# Side-chain chemistry at the edge of an SRPBCC domain

How can a small protein grip a surface that combines exposed backbone, small nonpolar patches and flexible, positively charged arginines? A 90-residue minibinder faces this problem on an SRPBCC domain-containing protein from *Phenylobacterium*.

Target sequence: MPHEAEVHAQIEVPVPREEAYRRFLELGRWWPAAYSFAGEAGFAGGRIEPHPGGHWYEEDRSGQRLSWGPVRMAAPGRRLVLGWGVALDRTPEAPERTSEVDVDFSPSNGGTRVEIRHRQMNRHGEGWAAFHDAMRGPNGWPMILDAFAAACGR

Starting binder sequence: MMTFEEKRELVREELEEAGEDGFSDENFDVMWAEDENGNWWAFVKPKDEERGYIFELGPNEDGEWELLDSEEKDFKDEDDMHDYMEEYFA

Predicted structure:
Amino acid sequence: MPHEAEVHAQIEVPVPREEAYRRFLELGRWWPAAYSFAGEAGFAGGRIEPHPGGHWYEEDRSGQRLSWGPVRMAAPGRRLVLGWGVALDRTPEAPERTSEVDVDFSPSNGGTRVEIRHRQMNRHGEGWAAFHDAMRGPNGWPMILDAFAAACGR
Amino acid sequence: MMTFEEKRELVREELEEAGEDGFSDENFDVMWAEDENGNWWAFVKPKDEERGYIFELGPNEDGEWELLDSEEKDFKDEDDMHDYMEEYFA
Repeated sequence: MPHEAEVHAQIEVPVPREEAYRRFLELGRWWPAAYSFAGEAGFAGGRIEPHPGGHWYEEDRSGQRLSWGPVRMAAPGRRLVLGWGVALDRTPEAPERTSEVDVDFSPSNGGTRVEIRHRQMNRHGEGWAAFHDAMRGPNGWPMILDAFAAACGR
Repeated sequence: MMTFEEKRELVREELEEAGEDGFSDENFDVMWAEDENGNWWAFVKPKDEERGYIFELGPNEDGEWELLDSEEKDFKDEDDMHDYMEEYFA
């Protein structure tokens, strides 16, 4: 069922939506290194390129990029639509095996609500349910968003 | 192969022809999306005006990117443009 292959998580941050959006793009400044392919020892940076044809990616200490997938929509201060499409061997996934990460920014209590909807995770095929369970759990998207909120001065 | 900056320049040129000078992130709201065919769309409006524009960009038969379509549409504000864009690609 569609919602069974989806993770929804959200957090509040104490900065305006335009600033939250700009900071969100700078993955290397806030993304938890333990949740990267390079790991804590190798993770050195990352960004979201906010236009179609761009990618969200990590960089290791040698400066090598690993794309996590394409960017499909960028509405500054409002929304990003990203593909998650990297296989276990770190090669790009085919489009039909790519899930979607929707990021929404909205005003809330003088700051910004940042919402993630990671959809269509069943497209990954075998192993997708374990990935879904991991990202839905307290050490998945909730922990990642908590790291973002901490970087924004919660 | 055309860079993002070169594709953005196509949008700037079309805005100038429509009488909208000084295209910049400071003075305009701009939202980008890719459609299911891989074409790019730009939803653009000057910040303090209702007059907006919708551009479609994509490759011609030679594979070179060009402006494929343009439409003028009024948006009450940036939120109105964003809501329209989301419904457009829903």

The binder's first strand pairs with the target's strand at R72 and A74. Its first helix and second strand meet the target's H51–G53 loop, while its second helix faces target M73, R17, R78 and R79.

All structures and outcomes here come from computational prediction, with nothing measured in the laboratory. Every mutation is in the binder, and each variant is compared with the parent sequence, the best design up to that point.

## The loop contact and the first strand

The first variant is F4E/M31P. In the parent, binder F4 rests against target H51 and binder M31 against target A75. Predicted affinity is much lower. E4 shifts to target P52, P31 touches target A75 and P76, and binder E34 loses contact with P52. Proline lacks an amide hydrogen and restricts the backbone, so it may distort the strand, although its effect cannot be separated from that of F4E.

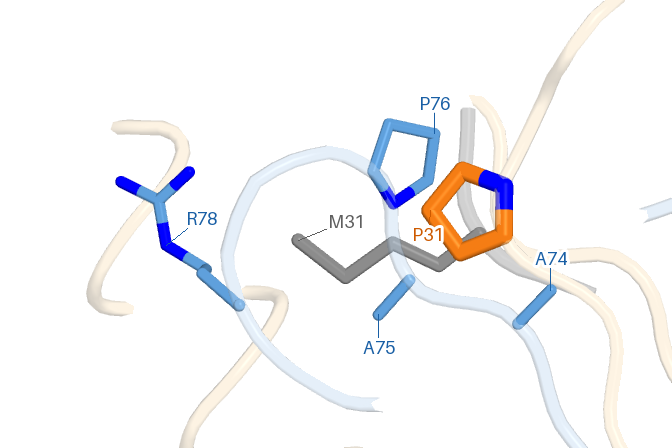
Binder mutation M31P near target A75 and P76, with the old side chain in gray, the new one in orange and target residues in blue. The close-ups each come from a single predicted structure, whose polar contacts are dashed; the text follows the consensus of the predictions, so the two can differ.

A33D/E86I replaces an alanine lying against target M73 and a glutamate that forms a salt bridge with target R79. The modelled interface deteriorates severely, leaving no reliable binding arrangement. Placing a charge beside methionine and removing an arginine's partner are both plausible costs.

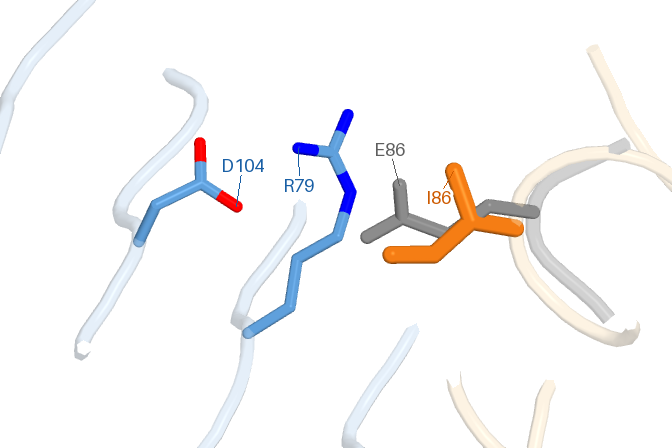
E86I near target R79 and D104, with the variant superimposed on the earlier design's pose.

F4S/W40L shrinks two aromatic residues: F4, on target H51, and W40, which covers target P52 and G53. The pair is predicted to diminish binding. S4 hydrogen-bonds to H51 and the backbone of P52, but L40 reaches only P52, which binder E34 no longer touches. The new polar contacts apparently do not repay the lost packing.

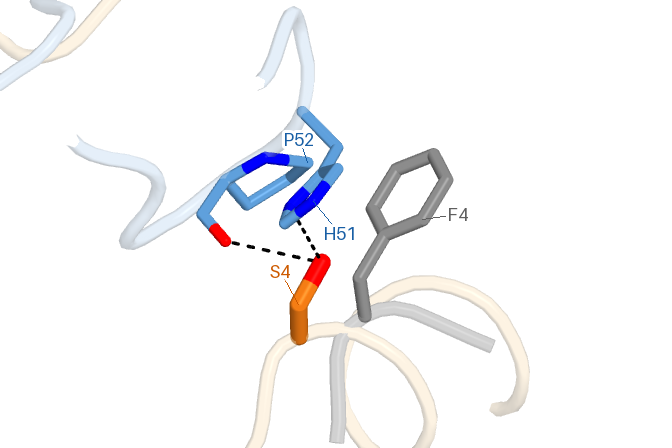
F4S beside target H51 and P52.

F4Q/M31F again alters the residues on target H51 and A75, and is predicted to destabilize the complex substantially. Q4 hydrogen-bonds to H51, F31 touches target A75 and P76, and binder K7 gains a contact with target P52 as binder E34 loses one. These contacts do not explain so large a decline.

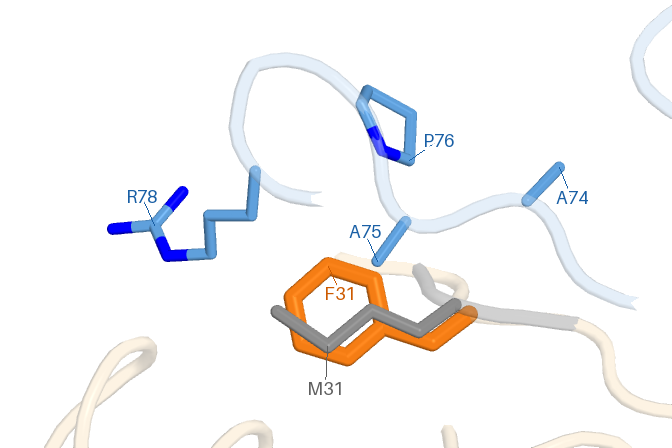
M31F near target A74, A75, P76 and R78.

## The second helix and the arginines

In D79L/F89L, leucines replace an aspartate that bridges target R17 and R78 and a phenylalanine that lies against target M73. Predicted affinity falls steeply, and the binder cannot be placed with confidence. Leucine offers neither the charge of the first nor the broad ring of the second, and either loss could matter.

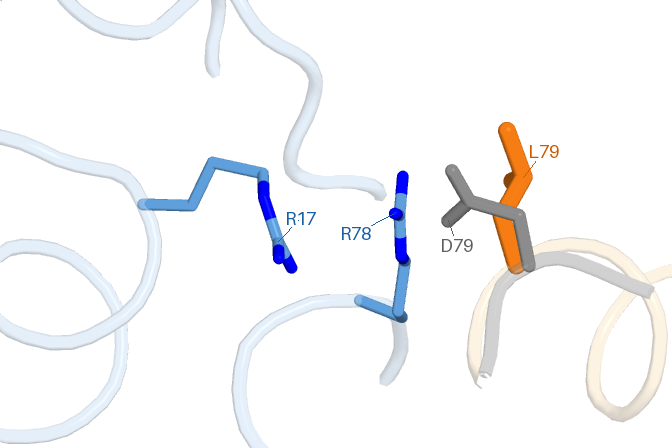
D79L beside target R17 and R78.

F4N/E86D puts an amide in place of the ring on target H51 and shortens the acid paired with target R79. The modelled interface deteriorates. N4 still touches H51, and D86 keeps the salt bridge but no longer packs against R79. Binder W40 gains target R72, while binder E34 loses target P52. Glutamate's extra methylene may therefore supply useful contact beyond the charge.

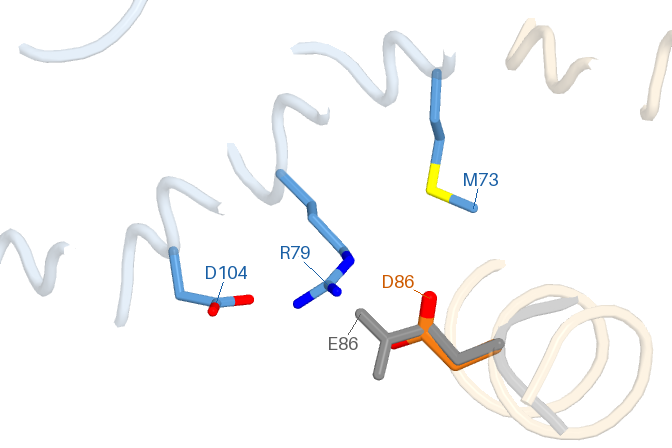
E86D near target M73, R79 and D104.

E34Y/E78S/D79S removes three acids. Binder E34 touches target P52 and R72 and pairs with the R72 backbone; binder E78 forms a salt bridge with target R78 but sits near the like charge of target E18; binder D79 bridges target R17 and R78. Together the mutations are predicted to diminish binding greatly. Y34 keeps the backbone pairing but loses P52, binder F4 leaves target H51, and both serines hydrogen-bond to R78. Neutral hydroxyls are probably poor substitutes for carboxylates here.

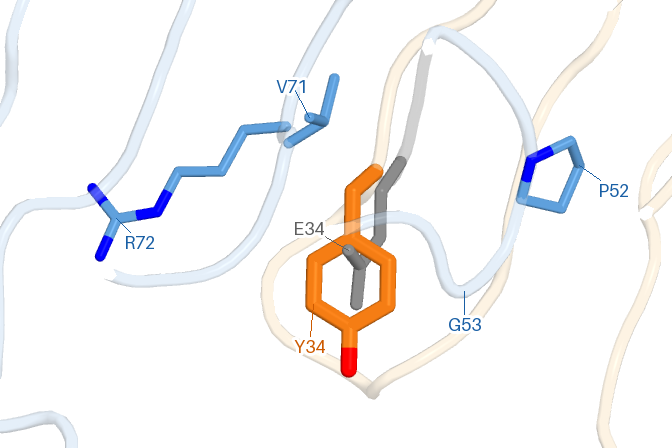
E34Y among target P52, G53, V71 and R72.

E78D/D79P/E86D changes all three helical acids that engage target R17, R78 and R79. Predicted affinity is far lower. D78 now pairs with R17, P79 only grazes R78, and D86 makes scant contact with target M73 and R79. Binder E34 also stops packing on target R72. Shorter acids and a proline within the helix may together misalign the charged contacts.

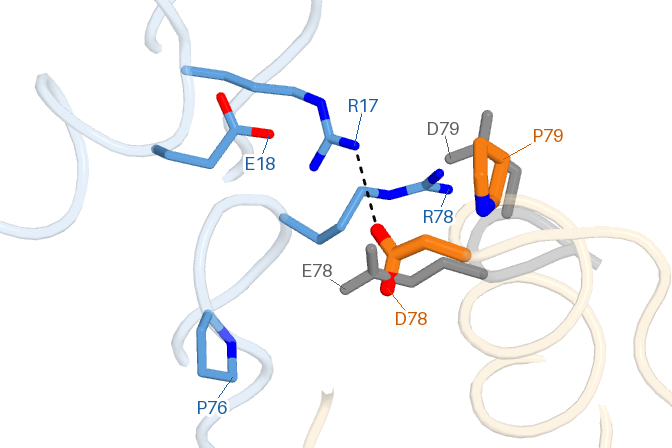
E78D and D79P near target R17, E18, P76 and R78.

## The paired strand and its flanking residues

E34P/M85Q alters the residue paired with the backbone of target R72, along with a methionine lying on target M73. This variant is predicted to destabilize the complex severely, and no dependable pose emerges. Proline cannot donate a backbone hydrogen bond, which may break the strand pairing, while glutamine makes a nonpolar contact more polar.

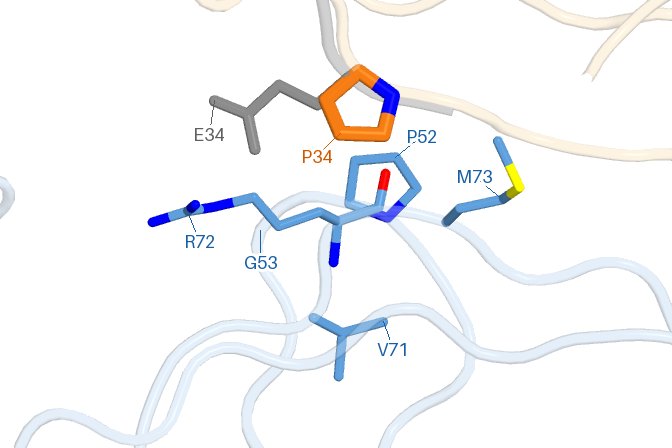
E34P near target P52, V71, R72 and M73, with the variant overlaid on the earlier design's pose.

W32S/H82E replaces the tryptophan that touches target P52 and pairs with the A74 backbone, plus the histidine against target R78. The modelled interface deteriorates sharply, and the binder's position becomes uncertain. Serine could still pair through its backbone, so the missing indole is one likely cost. Glutamate would complement arginine, but may crowd the helix's other acids.

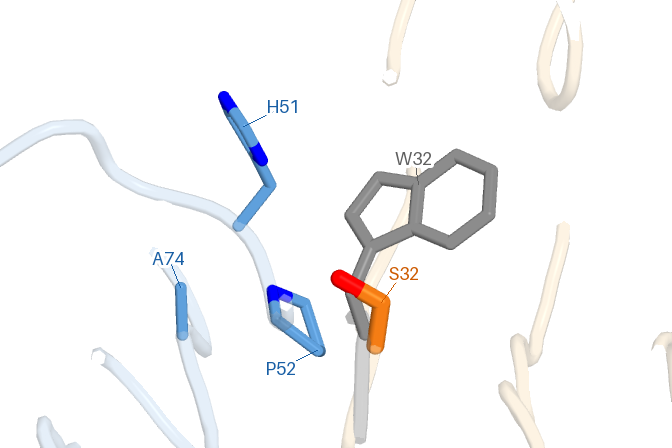
W32S beside target H51, P52 and A74.

F4E/W40F/H82F changes the residues on target H51, on target P52 and G53, and on target R78, respectively. The combination is predicted to boost binding and becomes the parent sequence. E4 touches H51, F40 retains P52, and F82 spreads across target A75, R78 and R79. Binder K7 now packs on H51 and hydrogen-bonds to it and to the P52 backbone. Phenylalanine plausibly suits the alanine and the aliphatic stems of the arginines, though no mutation can be credited alone. The presence of F4E here also casts suspicion on M31P in the first variant.

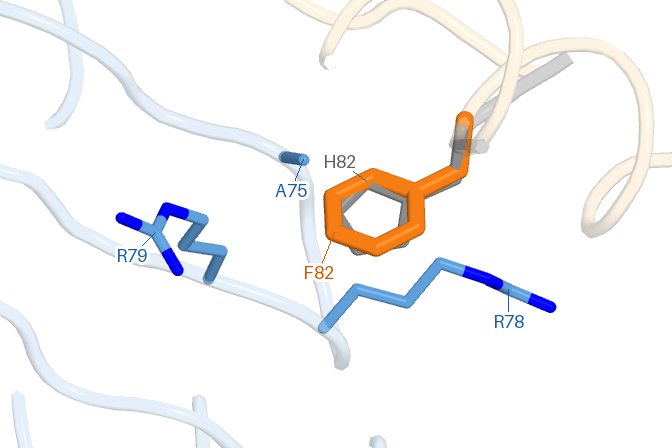
H82F beside target A75, R78 and R79.

E34M/F40H/E78W modifies the new parent, where E34 contacts target P52 and R72, F40 rests on P52, and E78 forms a salt bridge with target R78. Predicted affinity is lower. M34 and H40 preserve their predecessors' contacts, and W78 lies across target A75, P76 and R78. That salt bridge is gone, however, as are binder K7's contacts with target H51, and the added bulk seemingly fails to compensate.

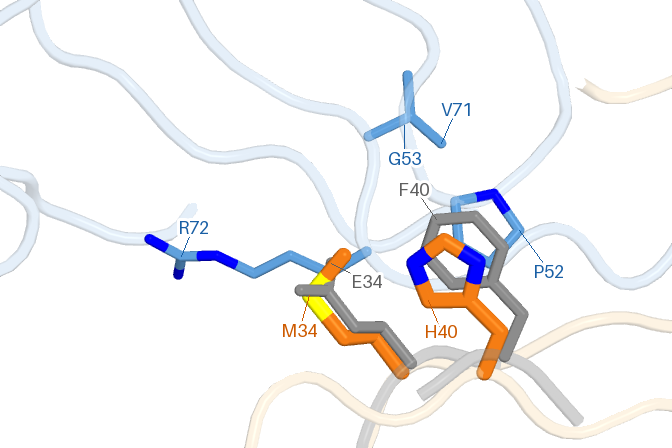
E34M and F40H near target P52, G53, V71 and R72.

A33L/F82W enlarges the alanine on target M73 and the ring on target A75, R78 and R79. The change is predicted to destabilize the complex markedly. L33 still touches M73, and W82 extends to it as well. Binder E4 and W32 gain contacts with target H51, but binder K7 leaves it, and binder E86 loses its salt bridge with R79. Two larger side chains converging on one methionine may crowd the interface.

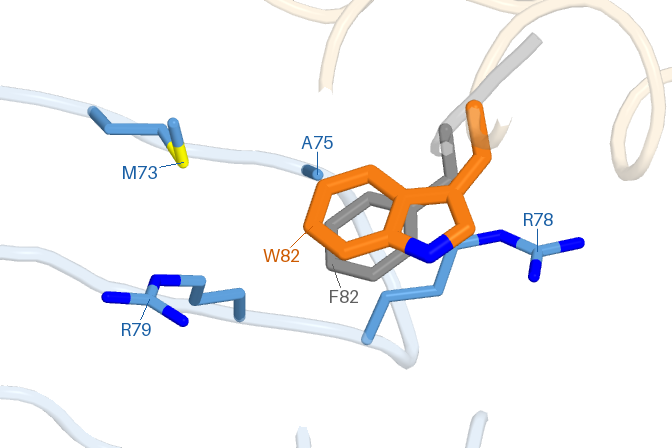
F82W near target M73, A75, R78 and R79.

## Around the target's loop proline

E34P/F40L changes two residues that touch target P52, the first also paired with target R72. The modelled interface deteriorates drastically, with no trustworthy placement of the binder. Both variants containing E34P end this way despite different accompanying mutations, which suggests that the strand pairing needs an ordinary backbone at this position.

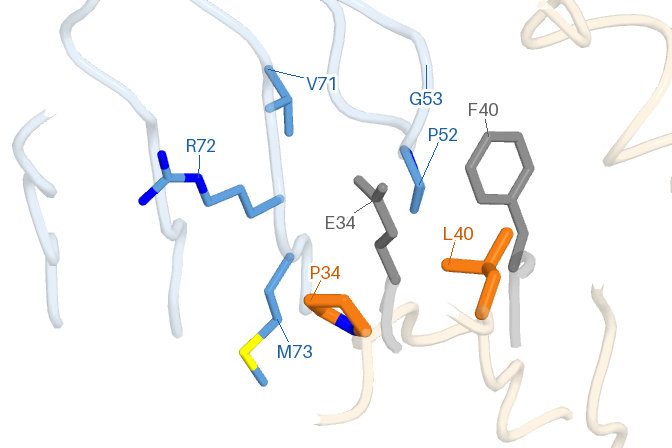
E34P and F40L near target P52, G53, V71 and R72.

K7F/K73A replaces two binder lysines. K7, in the first helix, packs on target H51 and hydrogen-bonds to it and to the P52 backbone; K73, in the fourth strand, has no persistent target contact. Predicted affinity is much higher, and both mutations are retained. F7 and binder M2 now pack on P52, and binder W32 gains packing against target P50 and a hydrogen bond to its backbone. Aromatic rings fit well against proline, making K7F an appealing explanation. Binder A73 also stays clear of the target, but an effect on folding or overall charge cannot be excluded.

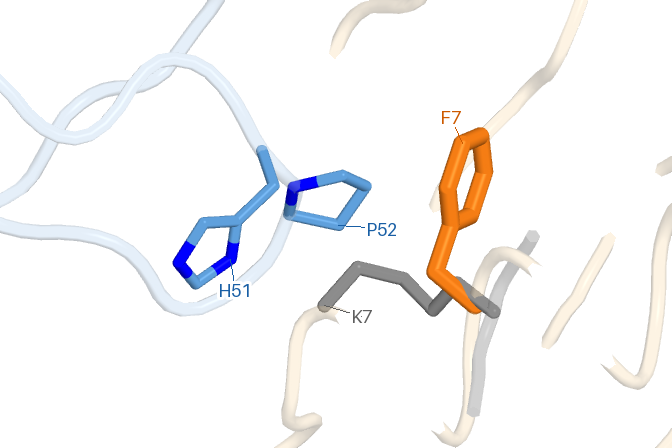
K7F beside target H51 and P52.

## The complete interface

This last variant is the best overall. It carries F4E/K7F/W40F/K73A/H82F and has a confidently modelled interface, with predicted affinity far above that of the starting design.

Final binder sequence: MMTEEEFRELVREELEEAGEDGFSDENFDVMWAEDENGNFWAFVKPKDEERGYIFELGPNEDGEWELLDSEEADFKDEDDMFDYMEEYFA

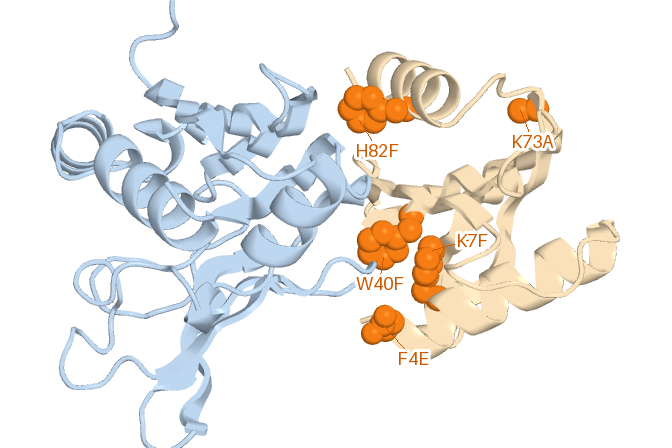
The final complex, with the target in pale blue, the binder in pale orange and side chains that differ from the start as orange spheres.

Because the mutations come in groups, preferences at single positions remain inferences. The predictions favor a binder strand whose residues 32 and 34 pair with the backbone of target A74 and R72. Binder W32 supplies a broad surface against target P50–P52 and V71–A74, while binder F7 and F40 add aromatic packing on P52. Binder position 4 can accommodate glutamate beside target H51.

Along the target's strand, the predictions favor a small residue at binder 33 and methionine at 85 against M73, with binder M31 on A75 and F82 across A75, R78 and R79. Acids complete the interface: binder E34 pairs with target R72, binder E78 and D79 with target R78, and binder E86 with target R79.

They disfavor proline in the pairing strand, loss of the tryptophan at binder 32, neutralizing or shortening the helical acids, and enlarging binder 33 and 82 together. Extra hydrogen bonds to the target's loop do not by themselves ensure higher predicted affinity.